# Mutating a minibinder against a YdhG-like domain

A phenylalanine on one of the target's strands, flanked by a hydrophobic stretch of helix, meets several binder side chains at once. The target is a YdhG-like domain-containing protein from Jejuia pallidilutea, and the binder has 69 residues.

Target sequence: MDKQRKPLSTKKPPIPSKDHKVIEDWMTNRIMPEIKPMIKEIDSLIHNSISNLNYAVKWGNAYYGTNELGWLIEVAAYDVSANIVFLNGADFEC

Starting binder: GVDIAAFLSGNSVVLDLLRVDDDDDDDDVFSDEFRETIRRAIDEYLIAIEEMLENGDPDAFRGFVFVLQ

In silico complex, binder last:
Amino acid sequence: MDKQRKPLSTKKPPIPSKDHKVIEDWMTNRIMPEIKPMIKEIDSLIHNSISNLNYAVKWGNAYYGTNELGWLIEVAAYDVSANIVFLNGADFEC
Amino acid sequence: GVDIAAFLSGNSVVLDLLRVDDDDDDDDVFSDEFRETIRRAIDEYLIAIEEMLENGDPDAFRGFVFVLQ
């Protein structure tokens, strides 16, 4: 039996960066002006709750994680709303 | 708040936040309740992860750890 079948999902995990500038650039260039204050507040609240974060942007969304636990939080920004997704391992299939 | 029961059942938990529509001098657009709701959700999530690692399969969240290269 061949186990090298390509996954049906091509969802590869985001590549982490320790540089918060990744999120700052995303907030500046990729989200609607109207939601920026809420996203900045969410970003600040995440920083106050979790130390030693890694950051990424993929599929238009921000990701927060740690070396020990992997990707923990996804933030999606829309024009009048935001989602904070608390991730579970099943969300990233290989 | 965060639905911990859904998370423990293997589902991601989504917190939907609607921007309060106001406008102008929006110093208070983010109420204490808004901030506390988010802070509490993050704290409860982290506690749930710690409980899973302490009492369950320690690899349950290591499946979320993608190789950092």
């Amino acid at each position: 039996m061949d186990k090298q079948r390509k996954p049906l999902s091509t969802k590869k995990p985001p590549i982490p960066s320790k540089d918060h500038k990744v999120i700052e650039d995303w907030m500046t260039n990729r989200i609607m002006p109207e939601i920026k204050p809420m996203i900045k507040e969410i970003d600040s609240l995440i920083h106050n709750s979790i130390s030693n974060l890694n950051y990424a942007v993929k599929w238009g969304n921000a990701y927060y994680g740690t070396n020990e636990l992997g990707w923990l939080i996804e933030v999606a920004a829309y024009d009048v709303s935001a989602n904070i997704v608390f991730l579970n391992g099943a969300d990233f299939e290989c | 708040g965060v639905d911990i029961a859904a998370f423990l059942s293997g589902n991601s938990v989504v917190l939907d936040l609607l921007r309060v529509d106001d406008d102008d001098d929006d110093d208070d657009v983010f109420s204490d309740e808004f901030r506390e709701t988010i802070r509490r959700a993050i704290d409860e999530y982290l506690i749930a992860i710690e409980e899973m690692l302490e009492n369950g399969d320690p690899d349950a969240f290591r499946g979320f750890v993608f190789v950092l290269q």

The binder's second strand pairs with target residues V80 to F86, while its first helix lies against target L45, I46, I50 and F86. All structures and changes in binding described here are computed, and none is confirmed by experiment. Each candidate is compared with the template, the best design up to that point. Mutations always refer to the binder.

## L17F, F30Y and F64I

Binder L17 touches target I42 and I84, F30 covers target P37, M38 and E41, and F64 rests on target L87 to G89. The candidate is predicted to bind about as tightly as the template and is not kept. In a shifted pose, F17 trades target I42 for M38, Y30 adds a hydrogen bond to the target M38 backbone, and I64 only grazes target N88. Gains and losses may cancel.

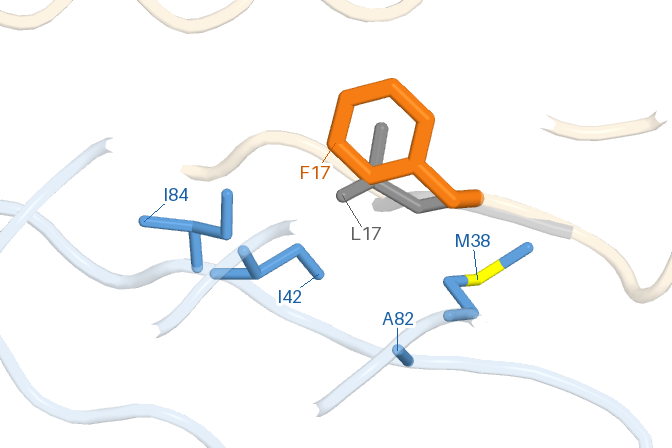
L17F near target M38, I42, A82 and I84, with the old side chain gray, the new one orange and target residues blue. Each close-up shows one of several predicted models, with close polar atoms joined by dashes; the text follows the consensus of the predictions, so the two can differ.

## L17R, F30L and A41L

Along with L17 and F30, this candidate changes binder A41, which touches target F86. It underperforms in silico and yields no reliable complex. Arginine plausibly suits the hydrophobic patch at target I42 and I84 poorly, though either leucine could also contribute.

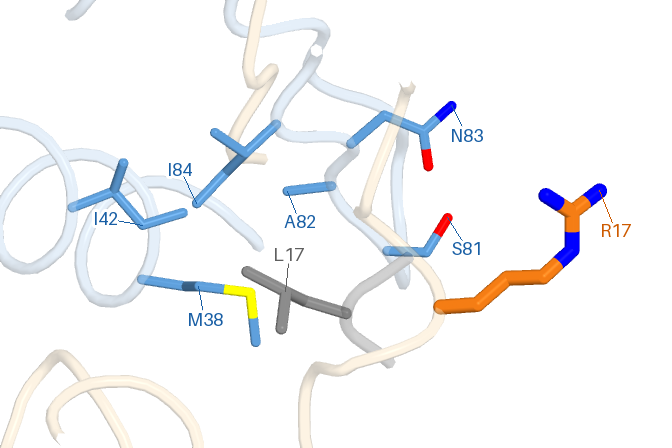
L17R, laid onto the template's pose, near target M38, I42 and I84.

## V13P, L18F and A41S

Binder V13 forms a backbone hydrogen bond with target F86, L18 touches target V80, and A41 sits against the target F86 ring. Predicted binding is much weaker, with no dependable pose. Proline lacks the amide hydrogen used in strand pairing, making V13P a suspect, although its effect is not isolated.

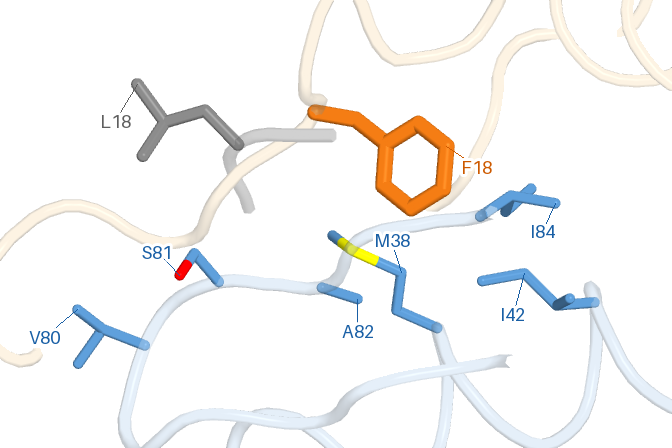
L18F near target V80, S81 and A82.

## Y45L

Binder Y45 lies against target L72 and F86 and hydrogen-bonds to the backbone of target L72 and L87. With leucine there, the design underperforms badly in silico, and its placement becomes uncertain. Leucine offers neither a ring nor a hydroxyl, so the tyrosine's combination of packing and polar anchoring probably matters.

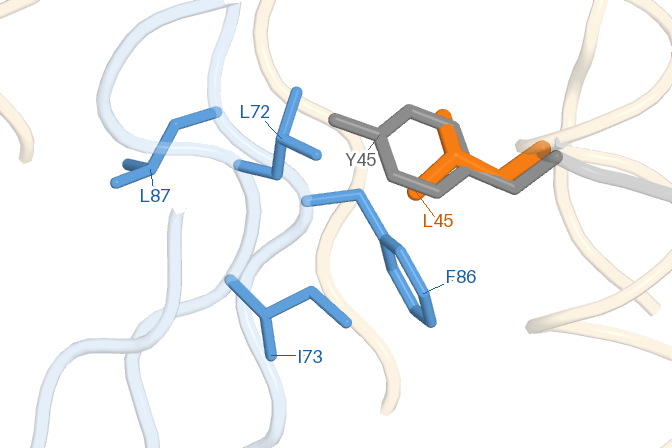
Y45L beside target L72, I73, F86 and L87.

## L17M, A41V and Y45W

Binder L17 touches target I42 and I84, while A41 and Y45 share target F86. This candidate is predicted to bind far more weakly, and no convincing complex emerges. Two larger side chains may crowd target F86, and tryptophan lacks the tyrosine hydroxyl, but the three effects cannot be separated.

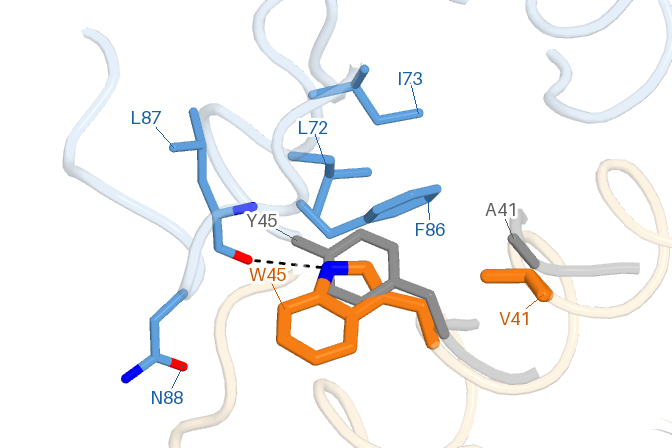
Y45W and A41V around target L72, F86 and L87.

## I42N

Binder I42 reaches from the first helix to target I46, S49, I50, I73 and F86. The mutant falls far behind in silico and has no trustworthy pose. A polar amide probably finds few hydrogen-bonding partners in this mostly hydrocarbon pocket and replaces the isoleucine's packing poorly.

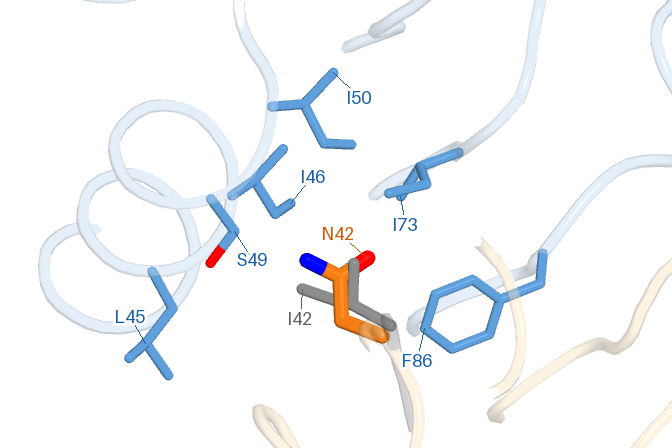
I42N among target I46, S49, I50, I73 and F86.

## R19W, I42P and L46F

Binder R19 pairs with target V80, touches target I35 and M38, and hydrogen-bonds to the target E34 backbone. Binder I42 fills the pocket just described, and L46 touches target I50. Much weaker binding is predicted, again without a settled pose. Proline may disrupt the helix at its pocket contact, and the two aromatics could add strain.

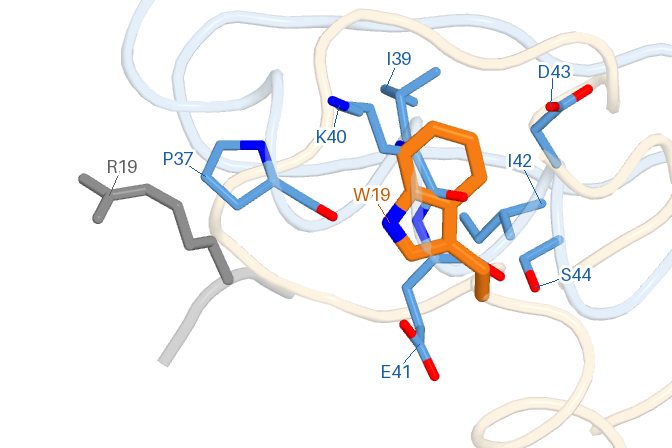
R19W, laid onto the template's pose, near target P37, K40 and E41.

## D16N

Binder D16, in the pairing strand, only brushes target A82 and N83. The mutant is predicted to bind much more tightly and becomes the template. N16 hydrogen-bonds to target N83, and the pose shifts: binder V2 gains target M38, F64 moves from target L87 to F86, and L15 loses side-chain contact with target I84. Asparagine can donate as well as accept hydrogen bonds, which likely suits the target's amide. Removing a charge from an acidic binder may also help.

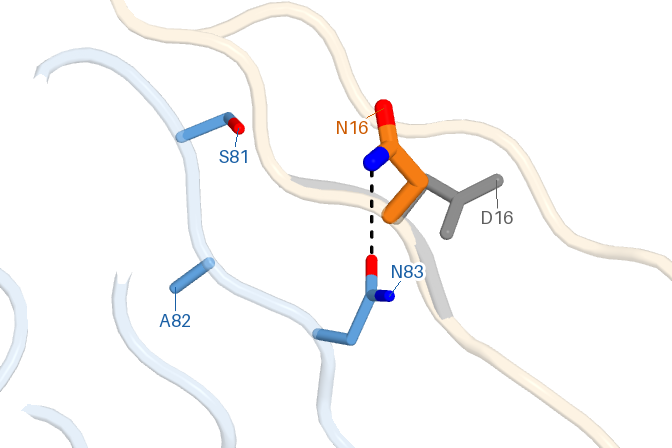
D16N beside target S81, A82 and N83.

## F30R, F34I and R39F

Binder F30 covers target P37, M38 and E41, F34 touches target E41, and R39 skims target L45 and S49. The combination underperforms in silico. Neither R30 nor I34 keeps a lasting contact, and F39 barely reaches target S49. Losing two rings from the target helix is a likely cost.

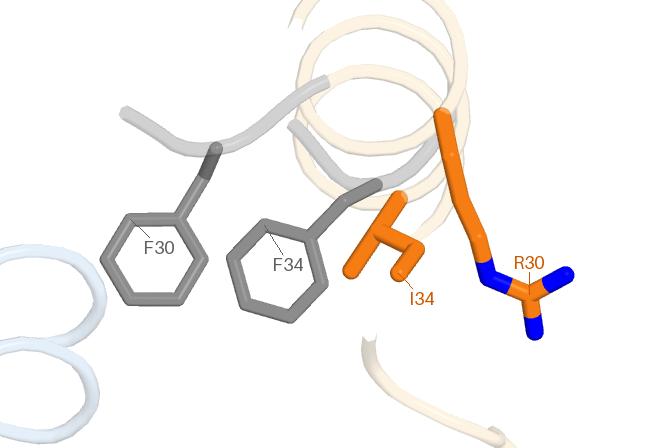
F30R and F34I, with the old binder laid onto the new pose and no target residue close enough to draw.

## L18E

Binder L18 rests on target V80. With glutamate in its place, the design is predicted to bind more weakly. E18 makes only glancing contact with target M38, V80 and S81, and binder V2, L15 and Y45 each lose a contact, although F7 and S12 gain some at target N88. A carboxylate is probably a poor partner for the target's valine.

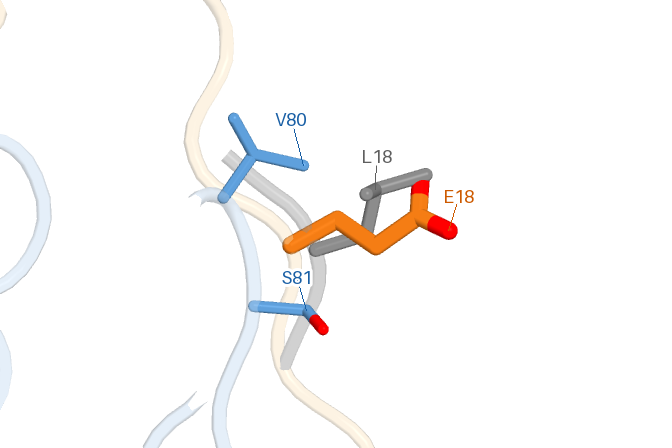
L18E beside target V80 and S81.

## F7Y, V13A and D25G

In the template, binder F7 and D25 have no persistent target contact, while V13 pairs with and touches target F86. This candidate outperforms in silico, and all three mutations are carried forward. A13 keeps both interactions with target F86, Y7 grazes target N83, and G25 stays off the interface. The contacts do not explain the gain.

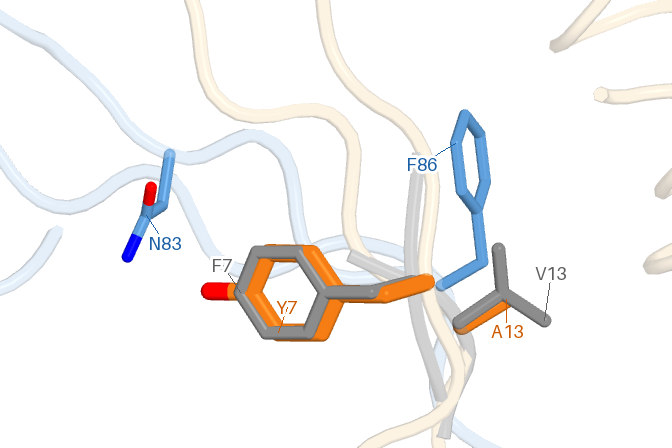
V13A and F7Y near target N83 and F86.

## A13V, Y45N and I49L

Binder A13 pairs with target F86, Y45 anchors at target L72 and L87, and I49 touches target L69. Predicted binding weakens and the pose moves. V13 keeps the pairing, but N45 loses both backbone anchors, retaining target F86 and hydrogen-bonding to target N88. L49 also turns to target N88. Leaving target L69 and L72 may be the cost, though a complex can evidently be modelled without the tyrosine.

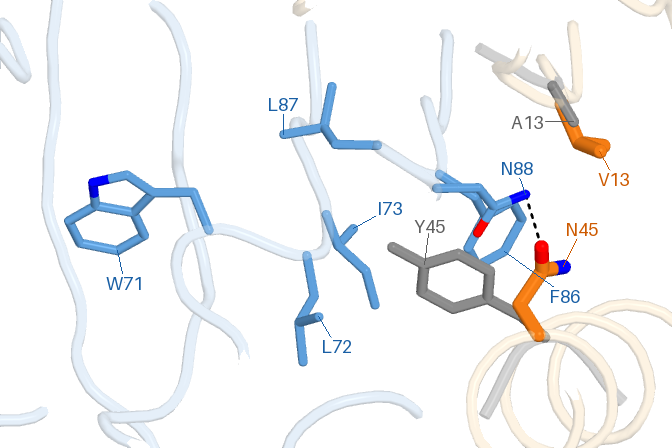
Y45N and A13V near target L72, F86, L87 and N88.

## N11S, S12N and V29P

Binder N11 makes a backbone hydrogen bond to target N88, S12 hydrogen-bonds to target D91, and V29 lies in a loop without steady contact. The candidate is predicted to bind more tightly and becomes the template. S11 barely meets target N88, but N12 hydrogen-bonds to that residue's backbone, keeps target D91 and lies against target V85 and L87. The longer reach of asparagine is a plausible cause, though P29 could help by stiffening its loop.

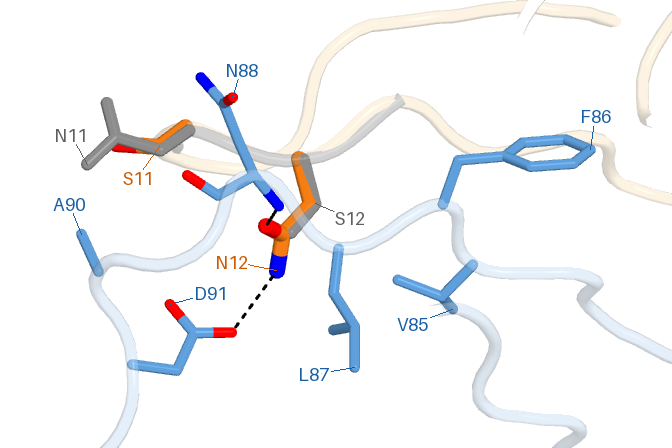
S12N and N11S near target V85, L87, N88 and D91.

## V2A, L15M and I38R

Binder V2 touches target M38, L15 pairs with target I84 and touches target F86, and I38 lies on target L45 and I84. The result underperforms by a wide margin in silico. A2 loses its contact, M15 keeps the pairing but moves its side chain to target I84, and R38 forms a salt bridge with target E41. That bridge apparently cannot offset the lost hydrophobic packing and the hydrogen bond lost between binder N12 and target D91.

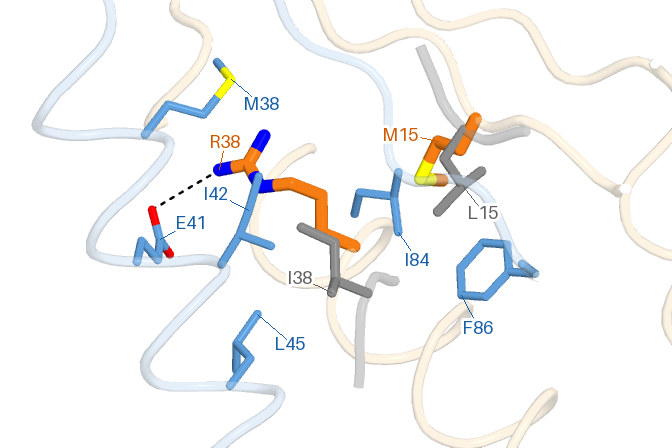
L15M and I38R near target E41, L45, I84 and F86.

## L15P

Binder L15 sits mid-strand, with its backbone hydrogen-bonded to target I84. The proline mutant is predicted to bind far more weakly. P15 has no stable contact, and the binder settles differently, with F64 now pairing with target F86. Since methionine preserves the backbone bond here, proline's missing amide hydrogen and constrained ring probably break the strand pairing.

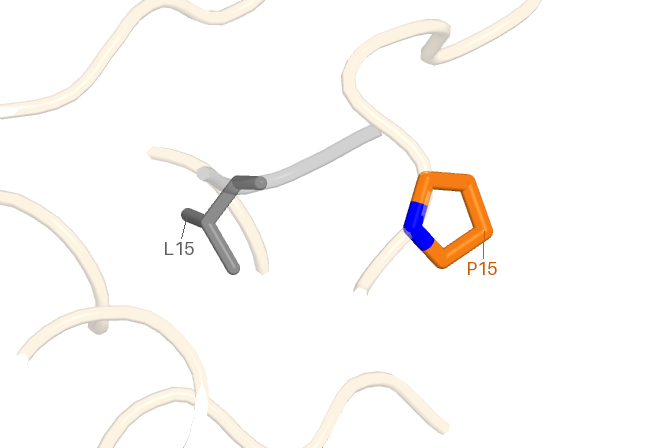
L15P, with the old binder laid onto the new pose and no target residue close enough to draw.

## L18E, I49V and F61L

Binder L18 touches target V80, I49 touches target L69, and F61 touches target N88. This set underperforms in silico. V49 keeps its partner and adds target L72, L61 stays on target N88, and E18 leaves target V80 for S81. Because L18E is also unfavorable alone, it is the likeliest cause.

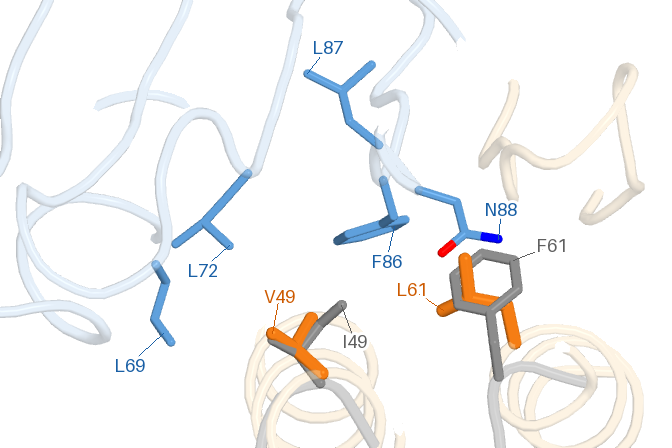
I49V and F61L near target L69, L72 and N88.

## I42L, D43E and F61H

Binder I42 contacts target I46, S49, I50 and I73, D43 brushes target S49, and F61 rests on target N88. A large drop in binding is predicted. L42 gains target L45 and F86 but loses I50 and I73, E43 makes no lasting contact, and H61 moves to target F92. The pocket may require isoleucine's shape as well as its hydrophobicity, although the other mutations could share responsibility.

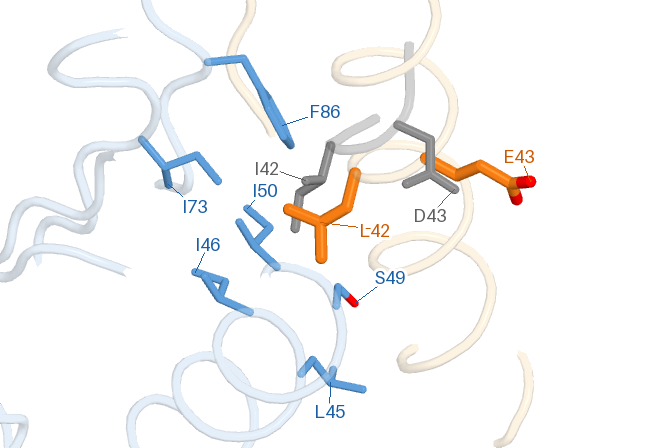
I42L and D43E near target L45, I46, S49, I50 and I73.

## N12H, A13K and A41V

Binder N12 hydrogen-bonds to target N88 and D91, while A13 and A41 both touch target F86. The candidate is predicted to bind much more weakly. In a shifted pose, V41 still meets target F86, but H12 and K13 lose their contacts, and binder V14 leaves target N83 and V85. The larger side chains may dislodge this end of the strand.

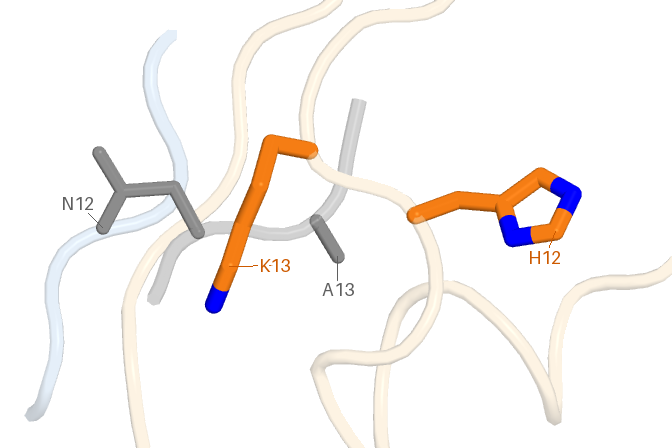
N12H and A13K, with the old binder laid onto the new pose and no target residue close enough to draw.

## The resulting design

The best design carries F7Y, N11S, S12N, V13A, D16N, D25G and V29P. It is predicted to bind much more tightly than the starting binder, with a confidently modelled interface.

Final binder: GVDIAAYLSGSNAVLNLLRVDDDDGDDDPFSDEFRETIRRAIDEYLIAIEEMLENGDPDAFRGFVFVLQ

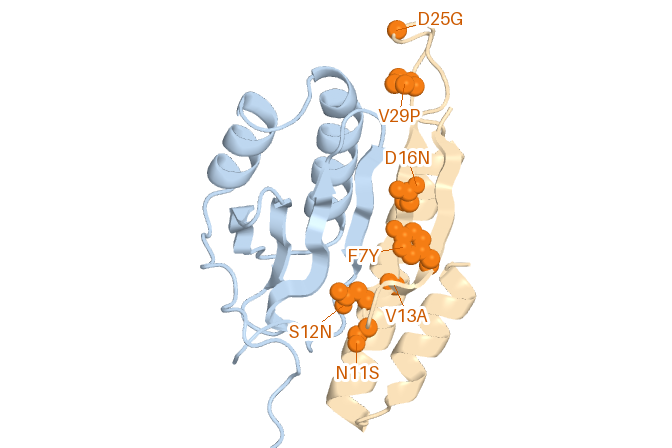
The final complex, with the target pale blue, the binder pale orange and side chains that differ from the start as orange spheres.

## What the target wants

The predictions favor an unbroken binder strand whose positions 13, 15, 17 and 19 pair with target F86, I84, A82 and V80. Along it, they favor asparagine at binder 16 facing target N83, the only gain traced to a single mutation, and leucine at binder 18 against target V80. Asparagine at binder 12, alanine at 13 and a hydrophobic residue at 17 also appear suitable, though these are tested only in combinations.

On the binder helix, the predictions favor isoleucine at 42 for the pocket of target I46, I50 and I73, and tyrosine at 45 for the backbone of target L72 and L87. Less directly, they support a hydrophobic residue at binder 38, a small one at 41 beside target F86, and an aromatic ring at loop position 30 over target P37 and M38.

They disfavor proline in the pairing strand, charged or polar replacements at hydrophobic contacts, and loss of the tyrosine's anchoring hydrogen bonds. Even a swap as mild as isoleucine to leucine deserves caution in the pocket.